# Side-chain swaps in a minibinder against a Catenuloplanes DUF3455 protein

The target was a DUF3455 domain-containing protein from Catenuloplanes, and the starting design was an 86-residue minibinder. Every structure and every verdict on binding here came from prediction rather than measurement.

Target sequence: MNKTKSRMLKIGSAVAVAGALIGGTLATANAAEQAPGTTEVAAADVSAESRGGGGPRIPQEIAVPAGNRLIGTMQARGQQVYTCTAGAWVFTEPAATLTGRVNNRPVTAIHFKAPTWESIDDGSLVTATVQATSPVTGSIAQLLLKATPAAGSNGVFSKVTFIHRLATSGGAAPAGACTEGARLGVAYRAEYRFYTAG

Starting design: MRELILSILIGILEPFKVFLEIELKAEGNNVELKVKPKSKKYKKEFLKFKLELFKFLEKYGSTNLEVFNIPKDTGKEIIVKIKIKE

A model of the two together, with the target as the first chain:
Amino acid sequence: MNKTKSRMLKIGSAVAVAGALIGGTLATANAAEQAPGTTEVAAADVSAESRGGGGPRIPQEIAVPAGNRLIGTMQARGQQVYTCTAGAWVFTEPAATLTGRVNNRPVTAIHFKAPTWESIDDGSLVTATVQATSPVTGSIAQLLLKATPAAGSNGVFSKVTFIHRLATSGGAAPAGACTEGARLGVAYRAEYRFYTAG
Amino acid sequence: MRELILSILIGILEPFKVFLEIELKAEGNNVELKVKPKSKKYKKEFLKFKLELFKFLEKYGSTNLEVFNIPKDTGKEIIVKIKIKE
């Protein structure tokens, strides 16, 4: 068997980089199971069946608050990452790529911890917190998320107020025992919608 | 298939080495990758690299990696830790 000692392969010049970079607390899936209800969901404009398409219907419990309009729809593919803690798979962080359109232009983005969405085209960032959930049997829940003010950058995500995660498939932690400290990526897909004031 | 996965990852890194500082550390099946742009003028290349990295994680993450830490963007660098399946 290969007993090769660790080797540092340096491509380009680099100084020693500190860094256990283990994700902080990304609780997107965990917050999905906590249900601090919002009473404003009934006012959501889900009449958008006439807005040009056969997108997924928006459950009432995750309706977007009035005064917000859809600006983008993107398809995501990636992983939901879990860590085994106290005998259970605990959601840790996502890792996904997104493609779609925002403000009628093609956009590519990545999705990672905090949760964060970052445009590859212009570097704009948006973070968010879960506001409401709608369970989907056999997969991760659909979500309404309120955008946390991003850095004062210009760009495609700079004025996002709310985000939907819709049409989810996969991504749920498997059943059964797990070894403490193990980490597991579970493939998922979803449609993310982005909203702005107005 | 550690060598295959490492070969794929190195191939992803190769086009970026003139623009980005890249540190790849492999210890057994554990791999740590740290990447930052050599200067702010390479911001576009750094974004393109992050996309290729996330495509790699999407394609190989659930079937070829046992354990990984999702990349954390500290504003100046991205760090990835993965454990490759045998």
């Amino acid at each position: 068997m290969n007993k090769t000692k660790s080797r540092m392969l340096k491509i380009g010049s680099a100084v020693a980089v500190a860094g256990a970079l283990i994700g902080g607390t990304l609780a997107t899936a965990n917050a999905a199971e906590q249900a601090p209800g919002t009473t404003e969901v009934a006012a959501a404009d889900v009449s958008a069946e006439s807005r040009g398409g056969g997108g997924p219907r928006i459950p009432q419990e995750i309706a977007v608050p009035a005064g917000n309009r859809l600006i983008g729809t993107m398809q995501a593919r990636g992983q939901q990452v879990y860590t085994c803690t106290a005998g259970a798979w605990v959601f840790t962080e996502p890792a996904a790529t997104l493609t779609g359109r925002v403000n009628n232009r093609p956009v590519t983005a990545i999705h990672f911890k905090a949760p964060t969405w970052e445009s590859i085209d212009d570097g704009s960032l948006v973070t968010a917190t879960v506001q409401a959930t709608s369970p989907v049997t056999g997969s991760i829940a659909q979500l309404l998320l309120k955008a946390t003010p991003a850095a004062g950058s210009n760009g495609v995500f700079s004025k996002v107020t709310f985000i939907h995660r819709l049409a989810t498939s996969g991504g749920a932690a498997p059943a059964g025992a797990c070894t403490e400290g193990a980490r597991l990526g579970v493939a998922y897909r979803a449609e993310y919608r982005f909203y702005t004031a107005g | 298939m550690r060598e295959l996965i490492l070969s794929i990852l190195i191939g992803i890194l190769e086009p970026f080495k003139v623009f980005l500082e890249i540190e790849l550390k492999a210890e057994g099946n554990n791999v740590e990758l740290k990447v930052k742009p050599k200067s702010k003028k390479y911001k576009k290349e750094f974004l393109k690299f992050k996309l290729e990295l996330f495509k790699f994680l999407e394609k190989y993450g659930s079937t070829n990696l046992e354990v990984f830490n999702i990349p954390k963007d500290t504003g100046k660098e991205i760090i990835v830790k993965i454990k490759i399946k045998e």

The binder laid its second helix across the target's strands. Along that helix, L47, K50, L51 and F54 covered a surface including target A95, T97, I110, F112, E118 and I120, while binder E58 reached target R77, G78 and Q79. From the binder's third strand, F68 met target Q79 and V81, and V67 and N69 met target R183. Further along, binder I70 made a backbone hydrogen bond to target E93, and binder D73 lay against target F112.

Each round made one swap in the reference, meaning the best design so far, which at first was the starting design.

## 1. F54A

With F54A, predicted binding deteriorated sharply versus the reference. On the second helix, the phenylalanine had covered target A95, A96, I110 and F112, whereas alanine reached only I110. The binder shifted and its E58 gained a hydrogen bond to target T97, but this apparently could not make up for uncovering a hydrophobic patch. F54 stayed.

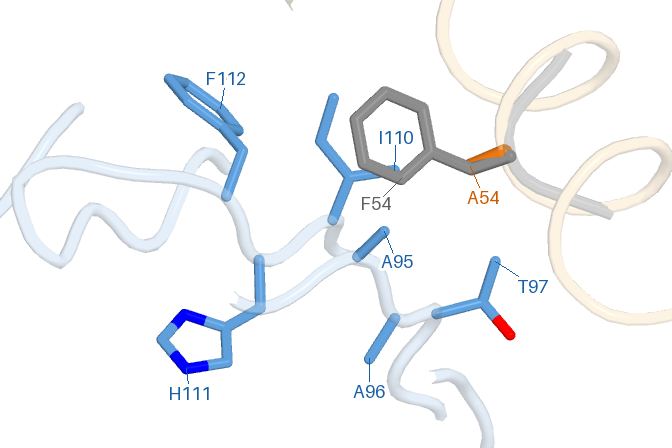
F54A, with the old side chain in gray, the new one in orange, and target residues including A95, A96, I110 and F112 in blue. In every panel, a dashed line is a polar contact in that particular model; the text goes by what most predictions agree on, which may be fewer bonds.

## 2. E77L

Under E77L, interaction with the target was predicted to be essentially unaffected. Neither side chain at this fifth-strand position made a lasting target contact, so the added hydrophobic surface presumably had nothing to bury against. Binder L51 slipped off target T97 at no evident cost. The swap was not kept.

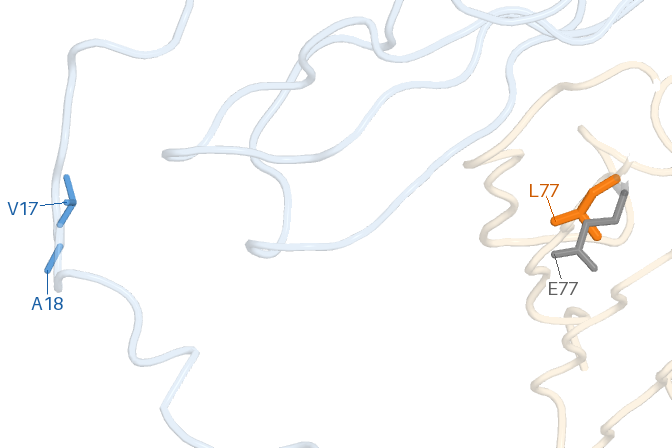
E77L, shown with target V17 and A18.

## 3. G61T

Modelling placed G61T below the reference. Glycine, on the second helix, had only grazed target Q79; threonine pressed against Q79 and G185. The binder moved, and its E58 lost a backbone hydrogen bond to target Q79. A branched side chain may have been too bulky for this close approach, and glycine was retained.

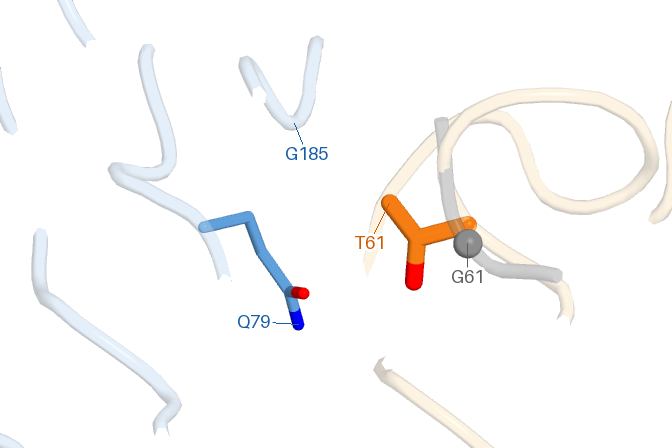
G61T beside target Q79 and G185.

## 4. S62L

S62L weakened predicted binding relative to the reference. The small serine, also on the second helix, had skimmed target Q79, G185 and A187, and leucine made fuller contact with them. Meanwhile, binder E58 lost its packing against target G78 and its backbone hydrogen bond to Q79. As in the previous round, extra bulk seemed to displace existing contacts, and the swap was dropped.

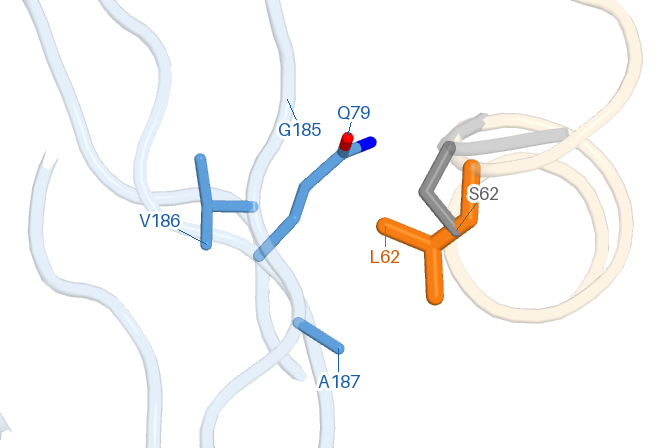
S62L with target Q79, G185, V186 and A187.

## 5. L24N

The L24N variant was expected to interact with the target about as well as the reference. This first-strand position had no steady target contact as either leucine or asparagine, which probably explains why a marked change in polarity mattered little, even though the pose shifted. L24 remained.

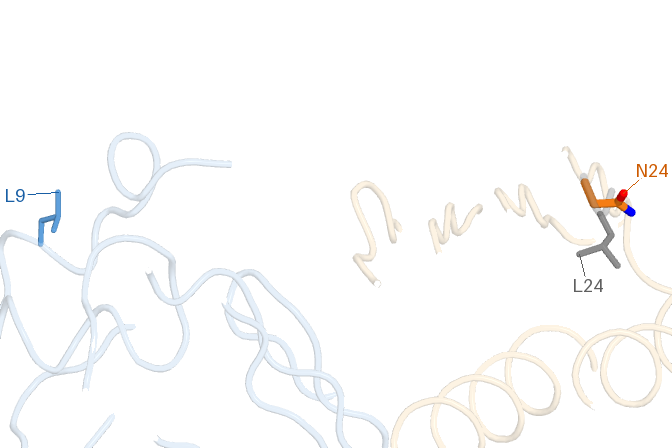
L24N, shown with target L9.

## 6. L51T

The prediction put L51T far below the reference. From the second helix, leucine had rested on target T97, T108 and I120; with threonine, the binder could not be placed reliably, leaving no new contacts to interpret. Threonine is shorter, more polar and branched at its beta carbon, a shape helices tend to disfavor, and any of these could have contributed. Leucine stayed.

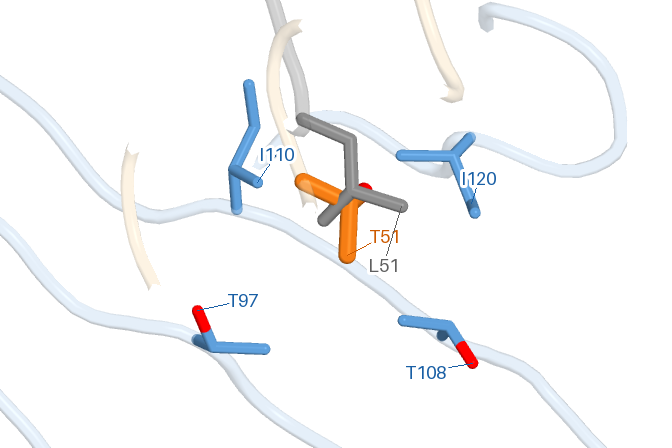
L51T with target T97, T108, I110 and I120.

## 7. E27L

With E27L, predicted binding held steady. Neither glutamate nor leucine engaged the target consistently from this first-strand site. A shift in pose brought binder T74 against target F112, but that extra contact carried no clear benefit, and the reference was unchanged.

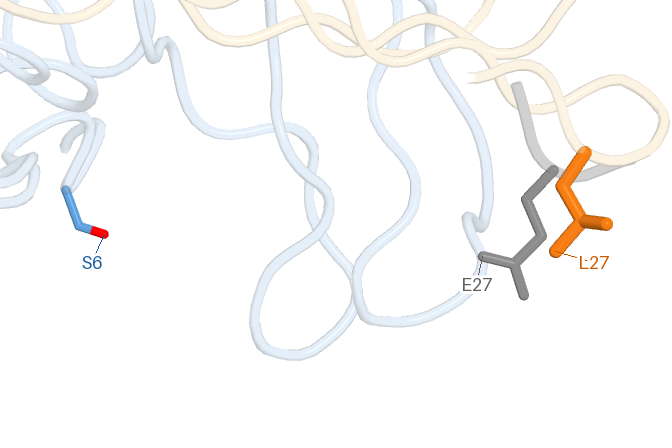
E27L, shown with target S6.

## 8. F54L

Under F54L, the modelled interaction was disfavored. Leucine kept target A95 and I110 and added T97, but gave up A96 and F112. Elsewhere, binder L51 gained target I110, binder L47 left target G123, and binder E58 lost its backbone hydrogen bond to target Q79. The setback was smaller than with alanine, suggesting that aliphatic bulk could partly replace the broad aromatic ring. Phenylalanine was retained.

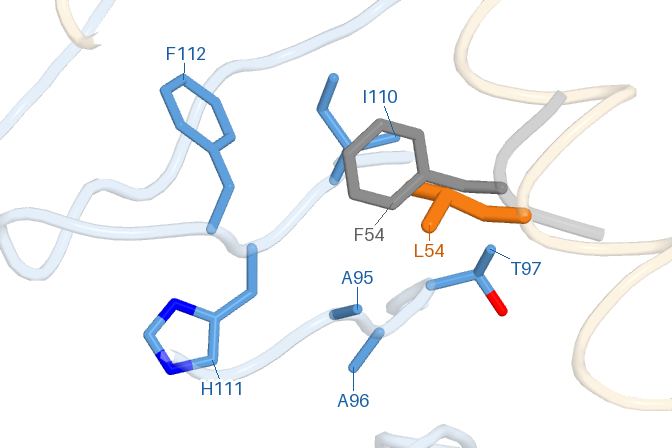
F54L among target A95, A96, T97, I110, H111 and F112.

## 9. F54G

Computation ranked F54G far below the reference. Glycine removed the side chain that had covered target A95, A96, I110 and F112, and no trustworthy pose emerged. Together with alanine and leucine, this pointed to a need for a large hydrophobic group, although glycine's flexibility may also have loosened the helix. The swap was discarded.

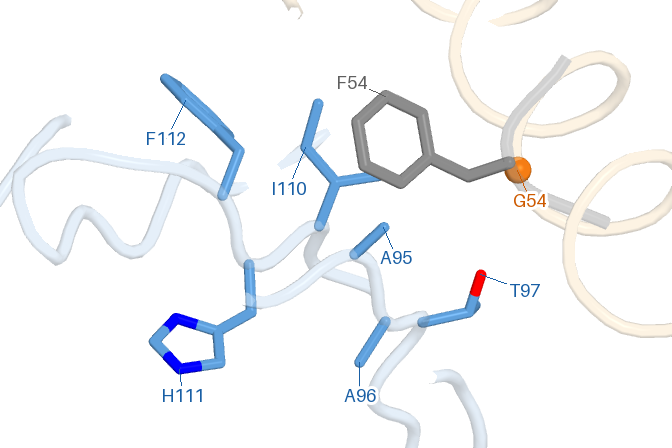
F54G with target residues including A95, A96, I110 and F112.

## 10. E21Y

E21Y left predicted binding about where it was. The first-strand glutamate had only brushed target I11, and tyrosine found no stable partner in the shifted pose. An aromatic ring apparently offered little without a surface to lie on, and E21 stayed.

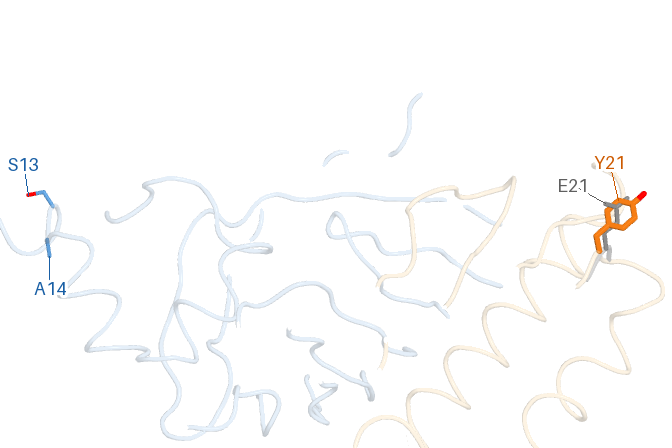
E21Y, shown with target S13 and A14.

## 11. K50R

Interaction was predicted to be less favorable with K50R. Both lysine and arginine, on the second helix, lay against target I110 and formed a salt bridge with target E118. The pose shifted, however, and binder L47 lost target G123. Arginine's larger, flat charged group may have fitted less comfortably, but such similar contacts do not fully explain the decline. Lysine was kept.

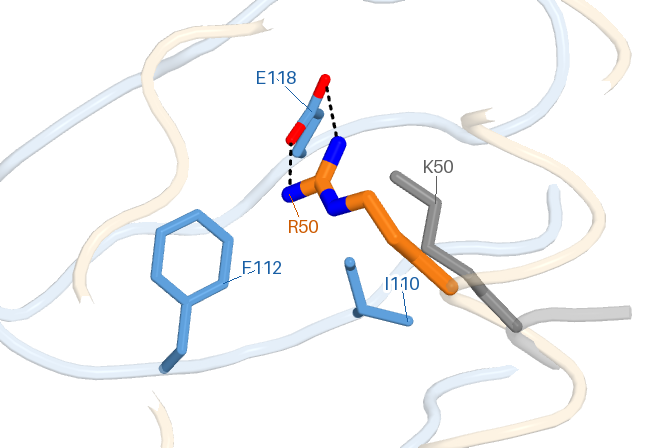
K50R with target I110, F112 and E118.

## 12. K72F

Modelling placed K72F level with the reference. Lysine, on the fourth strand, had made only glancing contact with target K113, while phenylalanine settled against F112, K113 and A114. The contacts do not explain why this added packing brought no gain. The swap was not carried forward.

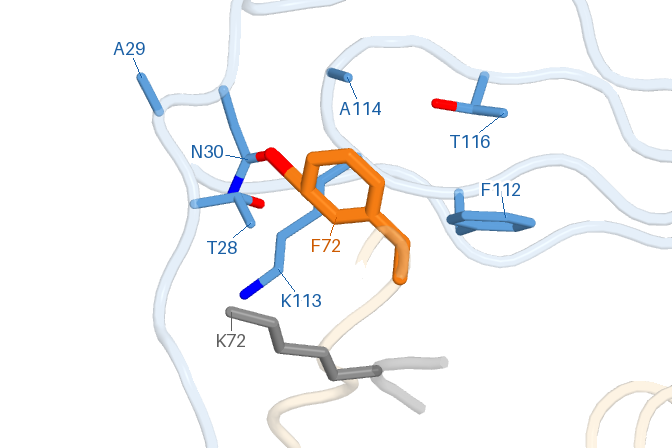
K72F with target residues including F112, K113 and A114.

## 13. E66D

Predicted binding was little changed by E66D. The third-strand glutamate had scarcely reached target R183, and the shorter aspartate rested against it after the binder shifted. The charge was conserved and no salt bridge appeared, consistent with a neutral result. E66 remained.

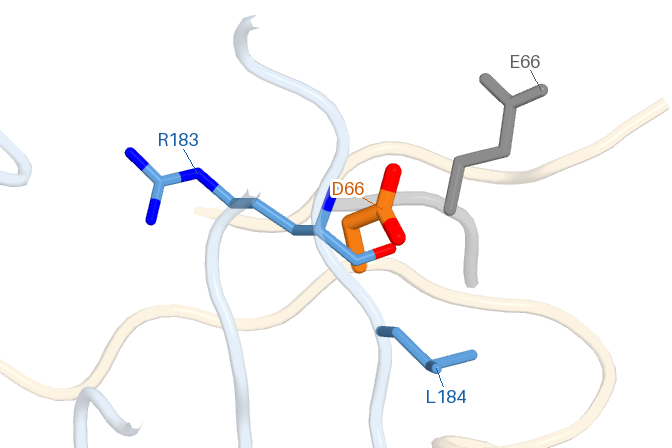
E66D near target R183 and L184, with the old binder laid onto the new pose.

## 14. D73N

Under D73N, the predicted interaction was strongly favored. On the fourth strand, aspartate had lain against target F112 while holding its negative charge close to that of target E118. Asparagine, nearly the same size but neutral, kept the F112 contact, so relief of charge repulsion is the likely explanation.

As the pose adjusted, a backbone hydrogen bond to target Q79 passed from binder E58 to G61, and binder L51 left target T97. The E58 bond, lost in several earlier setbacks, was thus apparently replaceable. The D73N design became the reference.

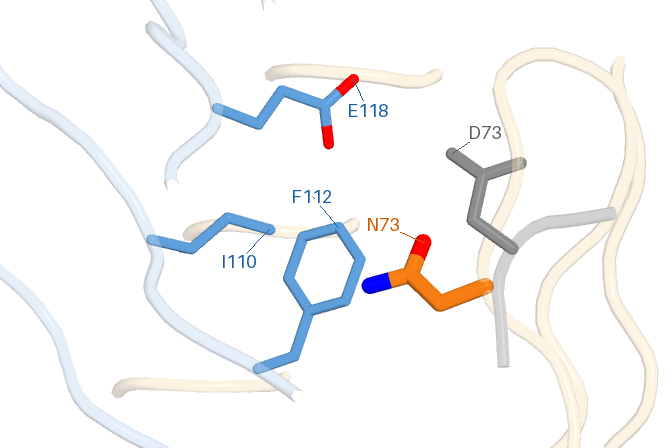
D73N with target I110, F112 and E118.

## 15. L51V

The prediction put L51V far below the new reference. Valine still met target T108 and I120, as leucine had, but the binder moved and its G61 lost the backbone hydrogen bond to target Q79. Because valine is nonpolar, polarity alone could not account for both this result and that of L51T. The shorter reach and beta branching shared by valine and threonine offer a better explanation. L51 stayed.

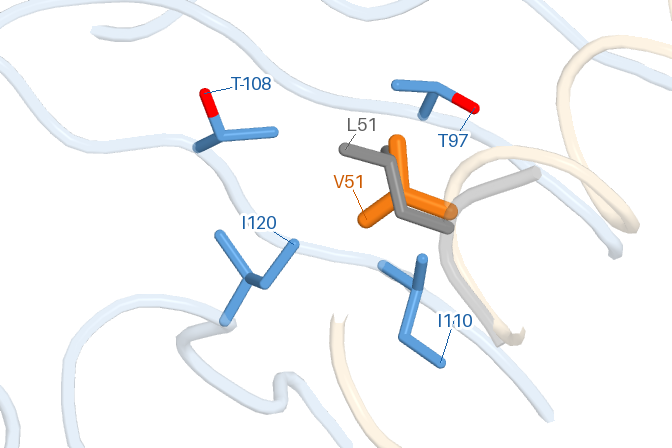
L51V with target T97, T108, I110 and I120.

## 16. V67G

With V67G, predicted binding improved over the reference. Valine, on the third strand, had pressed against target R183 and L184, whereas glycine only skimmed R183, L184 and G185. Binder L51 regained target T97, and the backbone hydrogen bond to target Q79 returned from binder G61 to E58. Removing the side chain may have eased crowding and let the helix contacts settle. V67G was carried forward alongside D73N.

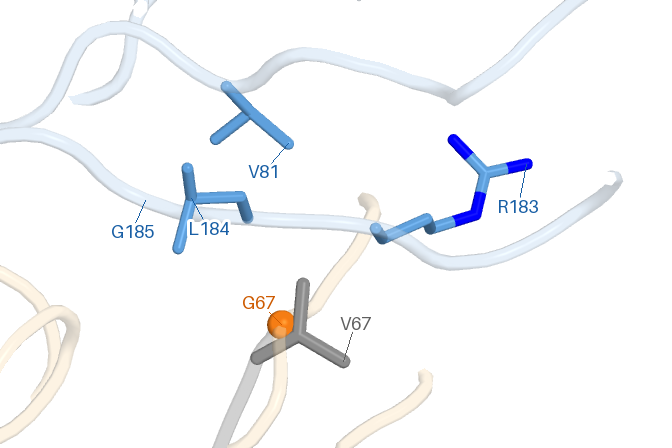
V67G with target V81, R183, L184 and G185.

## 17. K43H

The modelled interaction was essentially unaffected by K43H. Lysine, on the second helix, had been at the fringe of target D122 and G123, and histidine made no persistent contact. So faint an interaction probably contributed little to begin with, and the reference stood.

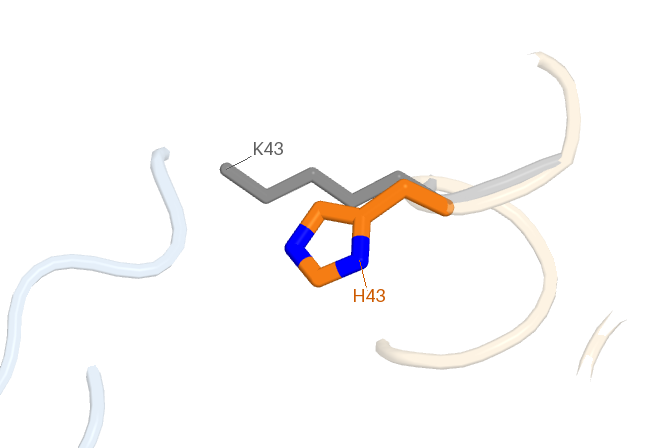
K43H, with the old binder laid onto the new pose and no target residue close enough to be drawn.

## 18. L47M

Computation ranked L47M level with the reference. On the second helix, methionine preserved leucine's contacts with target E118 and I120 but lost G123 as the pose shifted. A flexible hydrophobic side chain of similar size seemed an adequate substitute, though it offered no advantage and was not adopted.

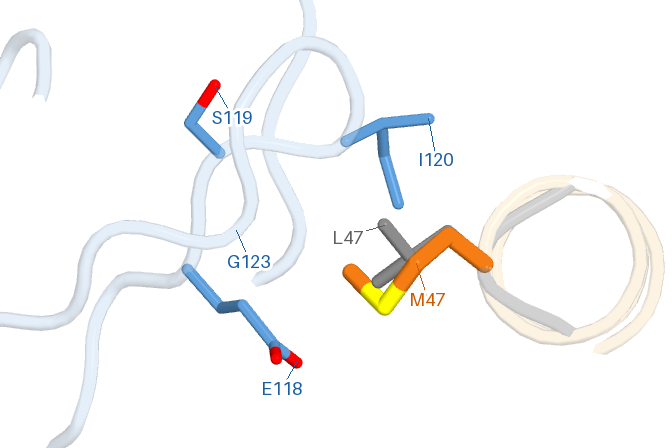
L47M with target E118, S119, I120 and G123, the old binder laid onto the new pose.

## The final design and what this target wants

The best design overall was D73N/V67G, which had a confidently modelled interface and was predicted to bind far better than the start.

Final sequence: MRELILSILIGILEPFKVFLEIELKAEGNNVELKVKPKSKKYKKEFLKFKLELFKFLEKYGSTNLEGFNIPKNTGKEIIVKIKIKE

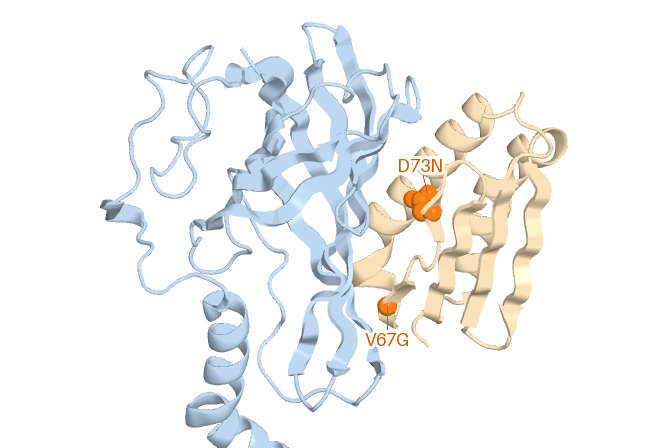
The whole final complex, with the target in pale blue, the binder in pale orange and the changes from the start, D73N/V67G, as orange spheres.

The predictions favored a helix presenting substantial hydrophobic side chains to the target's strands. Binder position 54 did best with phenylalanine over target A95, A96, I110 and F112, and position 51 with leucine against target T97, T108 and I120. Every smaller replacement tried at either site was costly. Binder position 47 accepted leucine or methionine, while position 50 favored lysine over arginine for the salt bridge to target E118.

Around that core, the predictions favored neutral asparagine at binder position 73, near the same target glutamate, and glycine at position 67, opposite target R183 and L184. Binder L57 and E58 made backbone hydrogen bonds to target Q79, as binder I70 did to target E93, and binder F68 and N69 added packing, but none of these positions was varied.

The changes to avoid, on these predictions, were short beta-branched residues at binder position 51, loss of the ring at 54, negative charge at 73, and extra bulk at 61, 62 or 67. Adding hydrophobic groups away from the core brought no predicted benefit, even where it created new contacts.